# Fitting a minibinder to a PemK/MazF toxin

The surface our binder covers is a short helix and its flanking loops, where greasy side chains sit beside charged and polar ones. It belongs to a PemK/MazF family toxin from a type II toxin-antitoxin system in Cyanobacteriota.

Here is the target: MVAAYPLQGEIYLVRALRSLGDSKKRPVVVVSINLRNELSQTVLVVPFTSDLNRGETPTRILVVAGEGGLQADSLAICDNILAVSKRYLEQGPYGRISLRSLKRIQQGIQIAIGIYPGSGKHCPPTSSTLQIEPAHSAEPAHGP

And here is the 63-residue starting binder: SAIDDFPSVRQLLDFVFGILADQPDKNAETLGKFGRVLGRNYREANPRQQREFRRVLREKLAQ

Computed backbone of the complex, before any changes:
Amino acid sequence: MVAAYPLQGEIYLVRALRSLGDSKKRPVVVVSINLRNELSQTVLVVPFTSDLNRGETPTRILVVAGEGGLQADSLAICDNILAVSKRYLEQGPYGRISLRSLKRIQQGIQIAIGIYPGSGKHCPPTSSTLQIEPAHSAEPAHGP
Amino acid sequence: SAIDDFPSVRQLLDFVFGILADQPDKNAETLGKFGRVLGRNYREANPRQQREFRRVLREKLAQ
């Protein structure tokens, strides 16, 4: 009944990799091709956020509630692509996103790595504040 | 078919053999899985792609 390996476009819940037992789980979508998904010990995933205040950008793609089993409208954060071990995909698949959403996410990944259709090399950002999302940075400085 | 994910049969086979080289243990179960995947993609290929498949596979297995 369950497929022997994760399929491209499927959504799983994965635990954050924080060492202190972070129990918060995130939806991720498998974006690697099925040849890799079948043969490799790892797959490539893109995480979602339900924080819509960040808005859509060329690298943040809206996927609506219900699609792929998502419980809320969510943004796929294409520049946060990562490799995960298949053994971390224990909770799912909850569904599979539409081919249209997968194509939009694939385009977001291409943009994130500087590949644009028809540009020749890469497309410059349309706005520096919208295309580059800093990760987390929490290095406090102390001064008297 | 996986062939449609690649510009050529050669690039598909380079990809598959790259993953195989990264396997920590190339036991019979692992080699069997890779063989079944290669066979499936071969059967789904058109005759021109099948000729390229055989040519590239022969080169890789001769090494």

The target's helix presents L35, R36, E38 and L39, with I33, S40 and Q41 in the loops. The binder meets it with an N-terminal loop and two helices.

Every structure and outcome here comes from computation, and nothing has been measured. We compare each design with the parent, the best so far, and substitutions always refer to the binder.

## D5E+F34I

D5E+F34I is predicted to be deleterious. In the N-terminal loop, D5 rests against target I33, which the longer glutamate only grazes. On helix 2, isoleucine keeps the contact F34 has with target L39, but neighbouring K33 loses its own. Looser packing may be the cost, and we keep the starting parent.

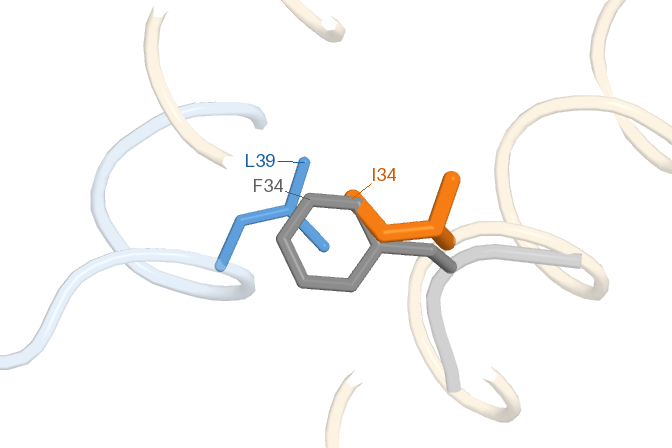
F34I beside target L39, with the old side chain gray, the new one orange and target residues blue, as in all the close-ups. The close-ups each come from a single predicted structure, whose polar contacts are dashed; the text follows the consensus of the predictions, so the two can differ.

## N27D+K33L

N27D+K33L is predicted to be beneficial. Loop position 27 has no lasting target contact either way. On helix 2, both lysine and leucine lie against target L39, but leucine offers a greasy surface without a charge. That is a plausible explanation, though the substitutions are not separated. This becomes the parent.

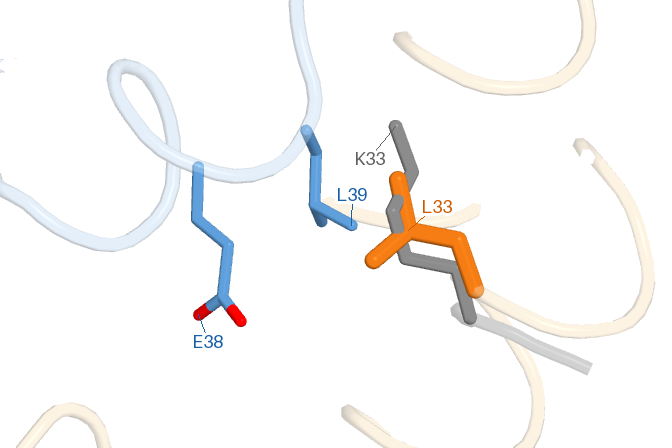
K33L with target E38 and L39.

## D5F+F6Y+R40G

For D5F+F6Y+R40G, the prediction is strongly harmful, and no reliable binding arrangement emerges. In the parent, D5 brushes target I33, F6 covers target I33 and L35, and R40 on helix 2 forms a salt bridge with target E38. Tyrosine brings a hydroxyl to a greasy patch, and glycine cannot make the bridge. Either could matter, as could the bulk at position 5. The parent stays.

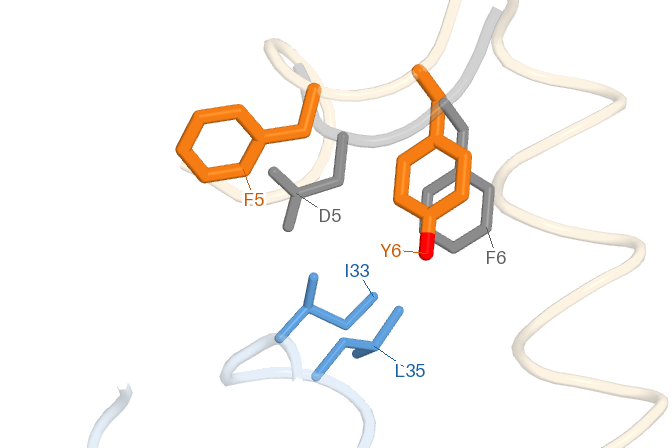
F6Y and D5F with target I33 and L35.

## Q23Y+T30V

Q23Y+T30V is predicted to be helpful. Q23, in the loop after helix 1, only skims target L39, S40 and Q41. Tyrosine hydrogen-bonds to the backbone of L39 and leans on Q41, while binder P24 loses its contact with Q41. Position 30 on helix 2 makes no consistent contact before or after. The tyrosine is the likelier contributor, and we carry both forward.

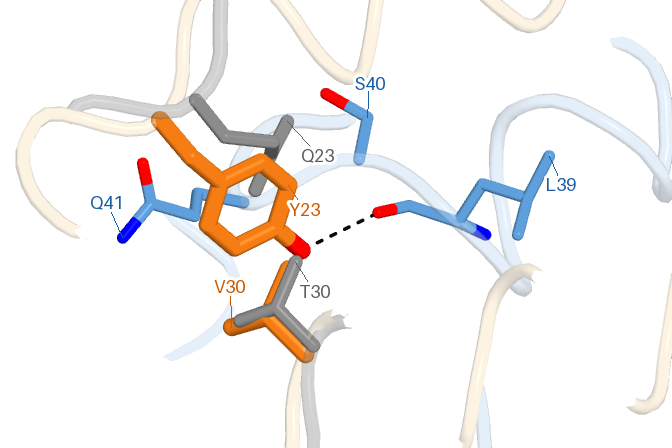
Q23Y and T30V with target L39, S40 and Q41.

## I19N+R40W

I19N+R40W is predicted to be severely deleterious, leaving no trustworthy pose. The parent's I19, on helix 1, nestles against target R36, L39 and S40. Asparagine puts a polar amide there, while tryptophan cannot replace R40's charge pairing with target E38. Both losses may contribute, and neither substitution is kept.

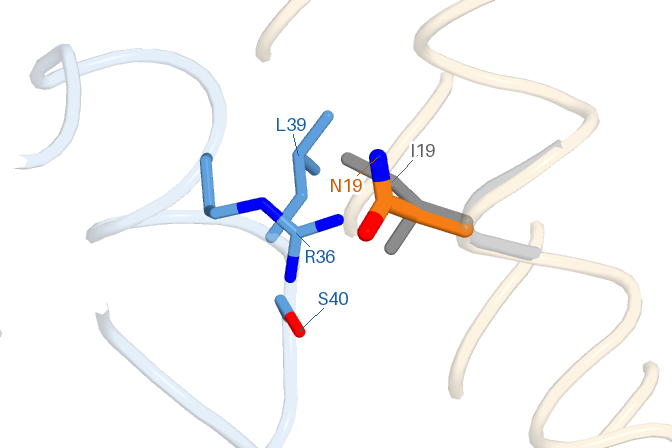
I19N with target R36, L39 and S40, the variant overlaid on the parent's pose.

## L12G+Y23F

A large harmful effect is predicted for L12G+Y23F, whose placement on the target is uncertain. Glycine removes the side chain that L12 sets against target L35, and may destabilize helix 1. Phenylalanine keeps the ring at position 23 but lacks the hydroxyl for bonding to the target backbone. We cannot divide the blame, and we keep the parent.

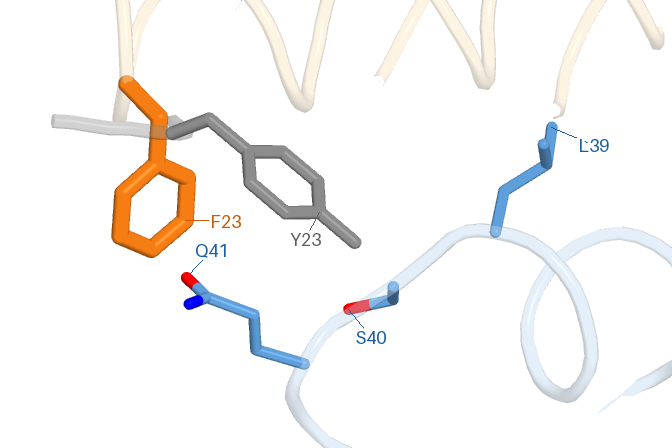
Y23F with target L39, S40 and Q41, the variant overlaid on the parent's pose.

## K26P+A45M

K26P+A45M is predicted to be neutral. Both positions are in loops, and neither holds a steady contact with the target before or after, which fits the result. With no clear gain, the parent is unchanged.

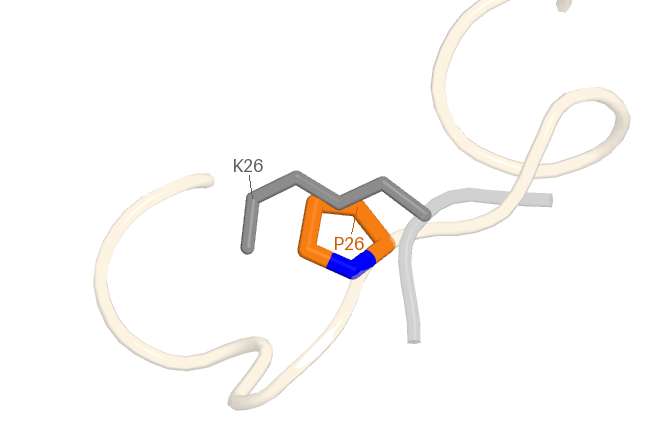
K26P, with no target residue near enough to draw.

## V16T+I19H

The helix 1 pair V16T+I19H is predicted to be harmful. V16 touches target L35 and L39, whereas threonine retains only L39. Histidine at 19 keeps target R36 but gives up L39 and S40. More polar side chains seem to cover these leucines poorly, and we leave the pair behind.

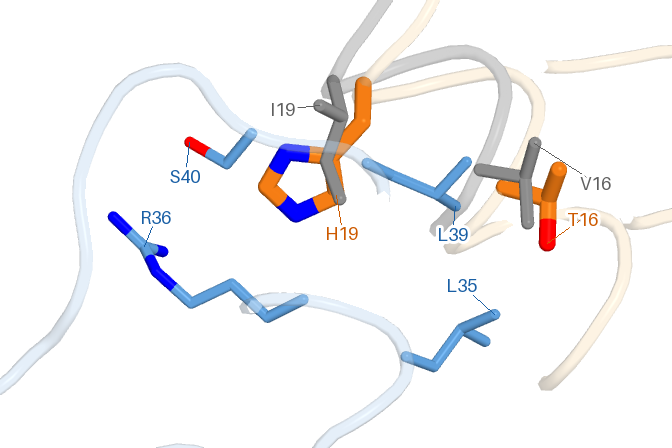
I19H and V16T with target L35, R36, L39 and S40.

## V16T+L33E

V16T+L33E is also predicted to be deleterious. This time threonine hardly reaches target L35 or L39. At binder position 33, packing against L39 gives way to a negative charge near target E38, which probably repels it. The binder's own R36 gains a salt bridge to E38, apparently too little to compensate. The parent stands.

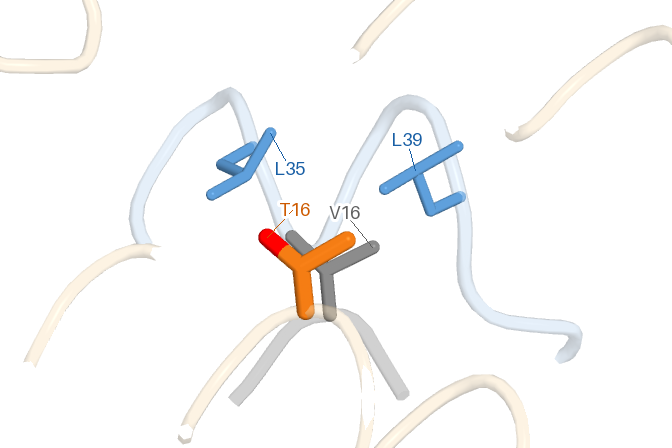
V16T with target L35 and L39.

## D22N+Y23E+L33I

We get a strongly deleterious prediction for D22N+Y23E+L33I. Position 22 on helix 1 has no stable contact either way, and isoleucine at 33 still meets target L39. The visible loss is at 23, where glutamate merely grazes target L39, S40 and Q41, without tyrosine's hydrogen bond or ring packing. That makes Y23E the main suspect, and none of the three is kept.

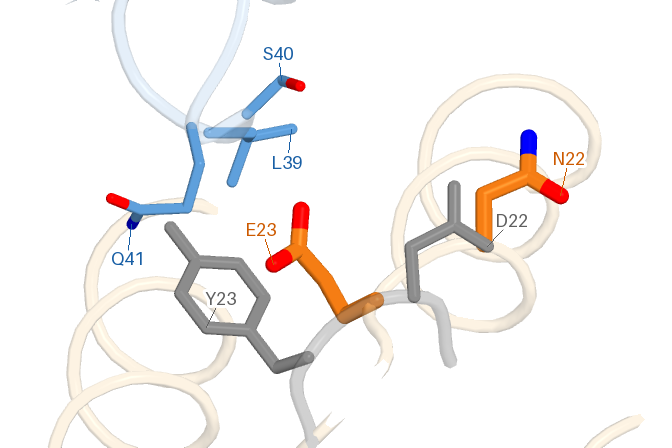
Y23E and D22N with target L39, S40 and Q41.

## F34L+V37L

F34L+V37L is predicted to be very harmful, with no dependable pose. On the parent's helix 2, F34 presses on target L39, and V37 on E38 and L39. Both replacements are hydrophobic, so the trouble may be shape, either at the interface or within the binder's fold. We stay with the parent.

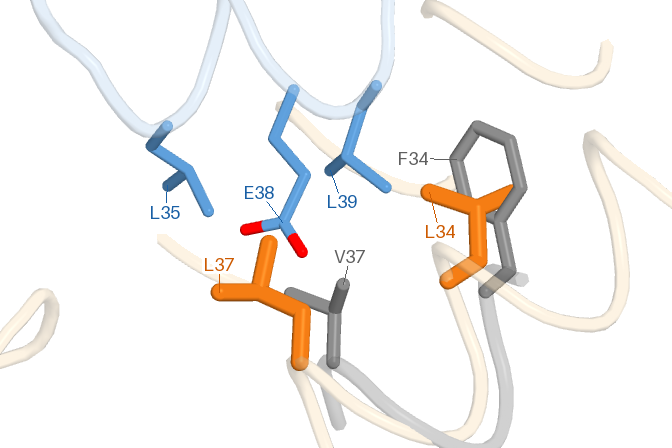
V37L and F34L with target L35, E38 and L39, the variant overlaid on the parent's pose.

## F15Q+V37F

The prediction for F15Q+V37F is deleterious. F15 on helix 1 spans target I33, L35 and R36, while glutamine makes only glancing contact with I33 and L35. Phenylalanine at 37 keeps target E38 and L39 and adds L35. That extra reach seems not to repay the lost ring at 15, so the parent remains.

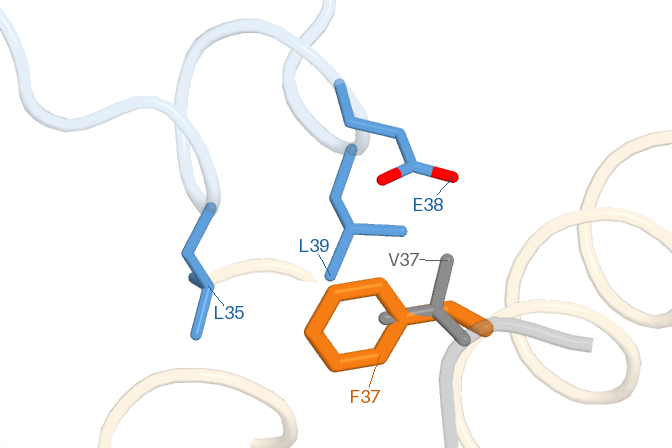
V37F with target L35, E38 and L39.

## D5L+V16I+N41L

D5L+V16I+N41L is predicted to be beneficial. In this parent D5 has no persistent target contact, whereas leucine settles against target I33. Isoleucine at 16 keeps target L35 and L39 with a slightly larger side chain. Position 41 on helix 2 only brushes L35, before and after. Added hydrophobic coverage may explain the gain, and all three enter the new parent.

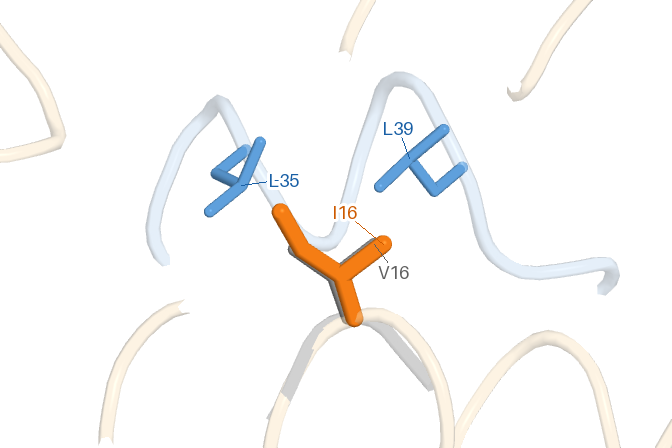
V16I with target L35 and L39.

## I19T+R40K

I19T+R40K is predicted to be harmful. The smaller threonine holds target L39 and S40 but loses R36. Lysine preserves the positive charge at 40, yet makes no lasting contact with target E38, perhaps because it lacks arginine's reach and broad hydrogen-bonding tip. We keep the parent.

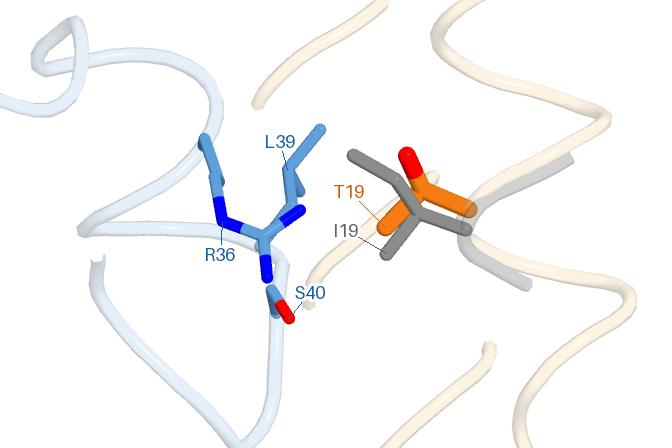
I19T with target R36, L39 and S40.

## I19V+R40G+L41I

For I19V+R40G+L41I, the predicted effect is deleterious. Valine keeps target L39 and S40 but, like threonine, misses R36. Glycine removes the salt bridge to target E38. Position 41 still skims target L35, while binder A2 loses its contact there. These losses probably add up, and the parent holds.

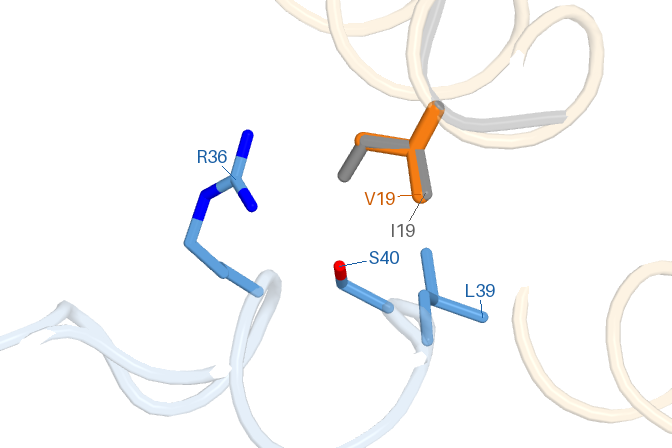
I19V with target R36, L39 and S40, the parent overlaid on the new pose.

## F6I+L33F+V37A

F6I+L33F+V37A is predicted to be highly deleterious, and its binding arrangement is unresolved. It shrinks F6, which covers target I33 and L35, and V37, which meets target E38 and L39. It also enlarges binder L33 beside L39. The fit may suffer at any of these places, and we discard the design.

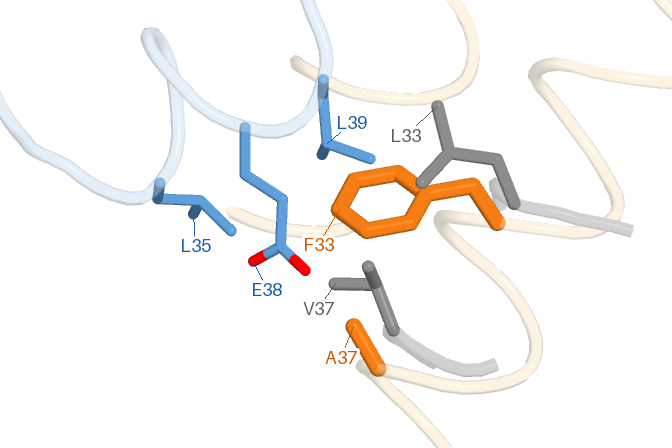
L33F and V37A with target L35, E38 and L39, the variant overlaid on the parent's pose.

## I19L+L41Y

I19L+L41Y is predicted to be strongly harmful. Leucine at 19 retains target L39 but loses R36 and S40, and binder F15 also lets go of R36. Tyrosine at 41 turns a light touch on target L35 into real packing. Isoleucine's branching may matter, or the tyrosine may shift the binder, but the contacts do not fully explain so large a drop. Neither substitution is kept.

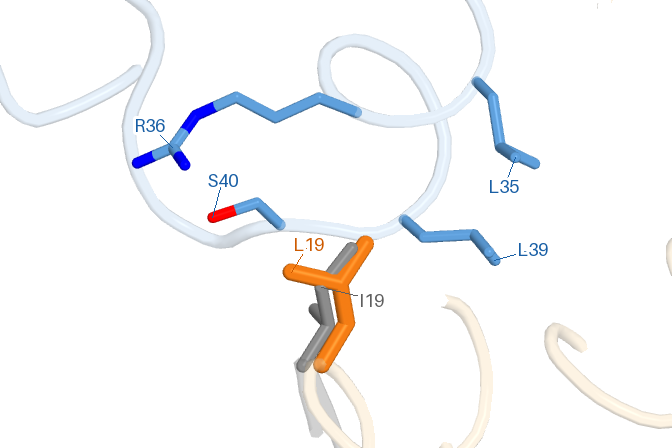
I19L with target L35, R36, L39 and S40.

## What this target wants

The best design carries D5L+V16I+Q23Y+N27D+T30V+K33L+N41L. It is predicted to be far better than the start, and its interface is modelled with confidence.

Its sequence is: SAIDLFPSVRQLLDFIFGILADYPDKDAEVLGLFGRVLGRLYREANPRQQREFRRVLREKLAQ

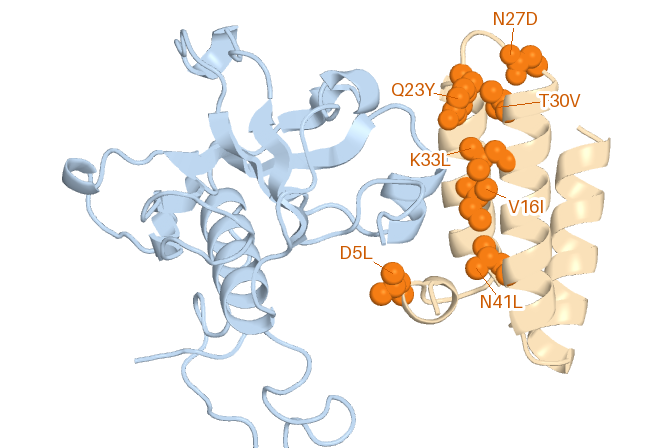
The whole final complex, with the target pale blue, the binder pale orange and side chains that differ from the start as orange spheres.

Because substitutions always come in groups, each preference is an inference. The predictions favor hydrophobic cover for target I33, L35 and L39. Binder L5, F6 and F15 cover I33, while A2, F6, F15 and I16 meet L35. Around L39 sit binder I16, I19, L33, F34 and V37. Shape appears to matter too: isoleucine at 19 also reaches target R36 and S40, and every design replacing it fares worse.

At the edges, the predictions favor tyrosine at 23, bonded to the target's L39 backbone and resting on Q41, and arginine at 40, paired with target E38. They argue against polar residues at binder positions 15, 16 and 19, a negative charge at 33, glycine at 12 or 40, and assuming that a similar side chain can stand in for F34, V37 or R40.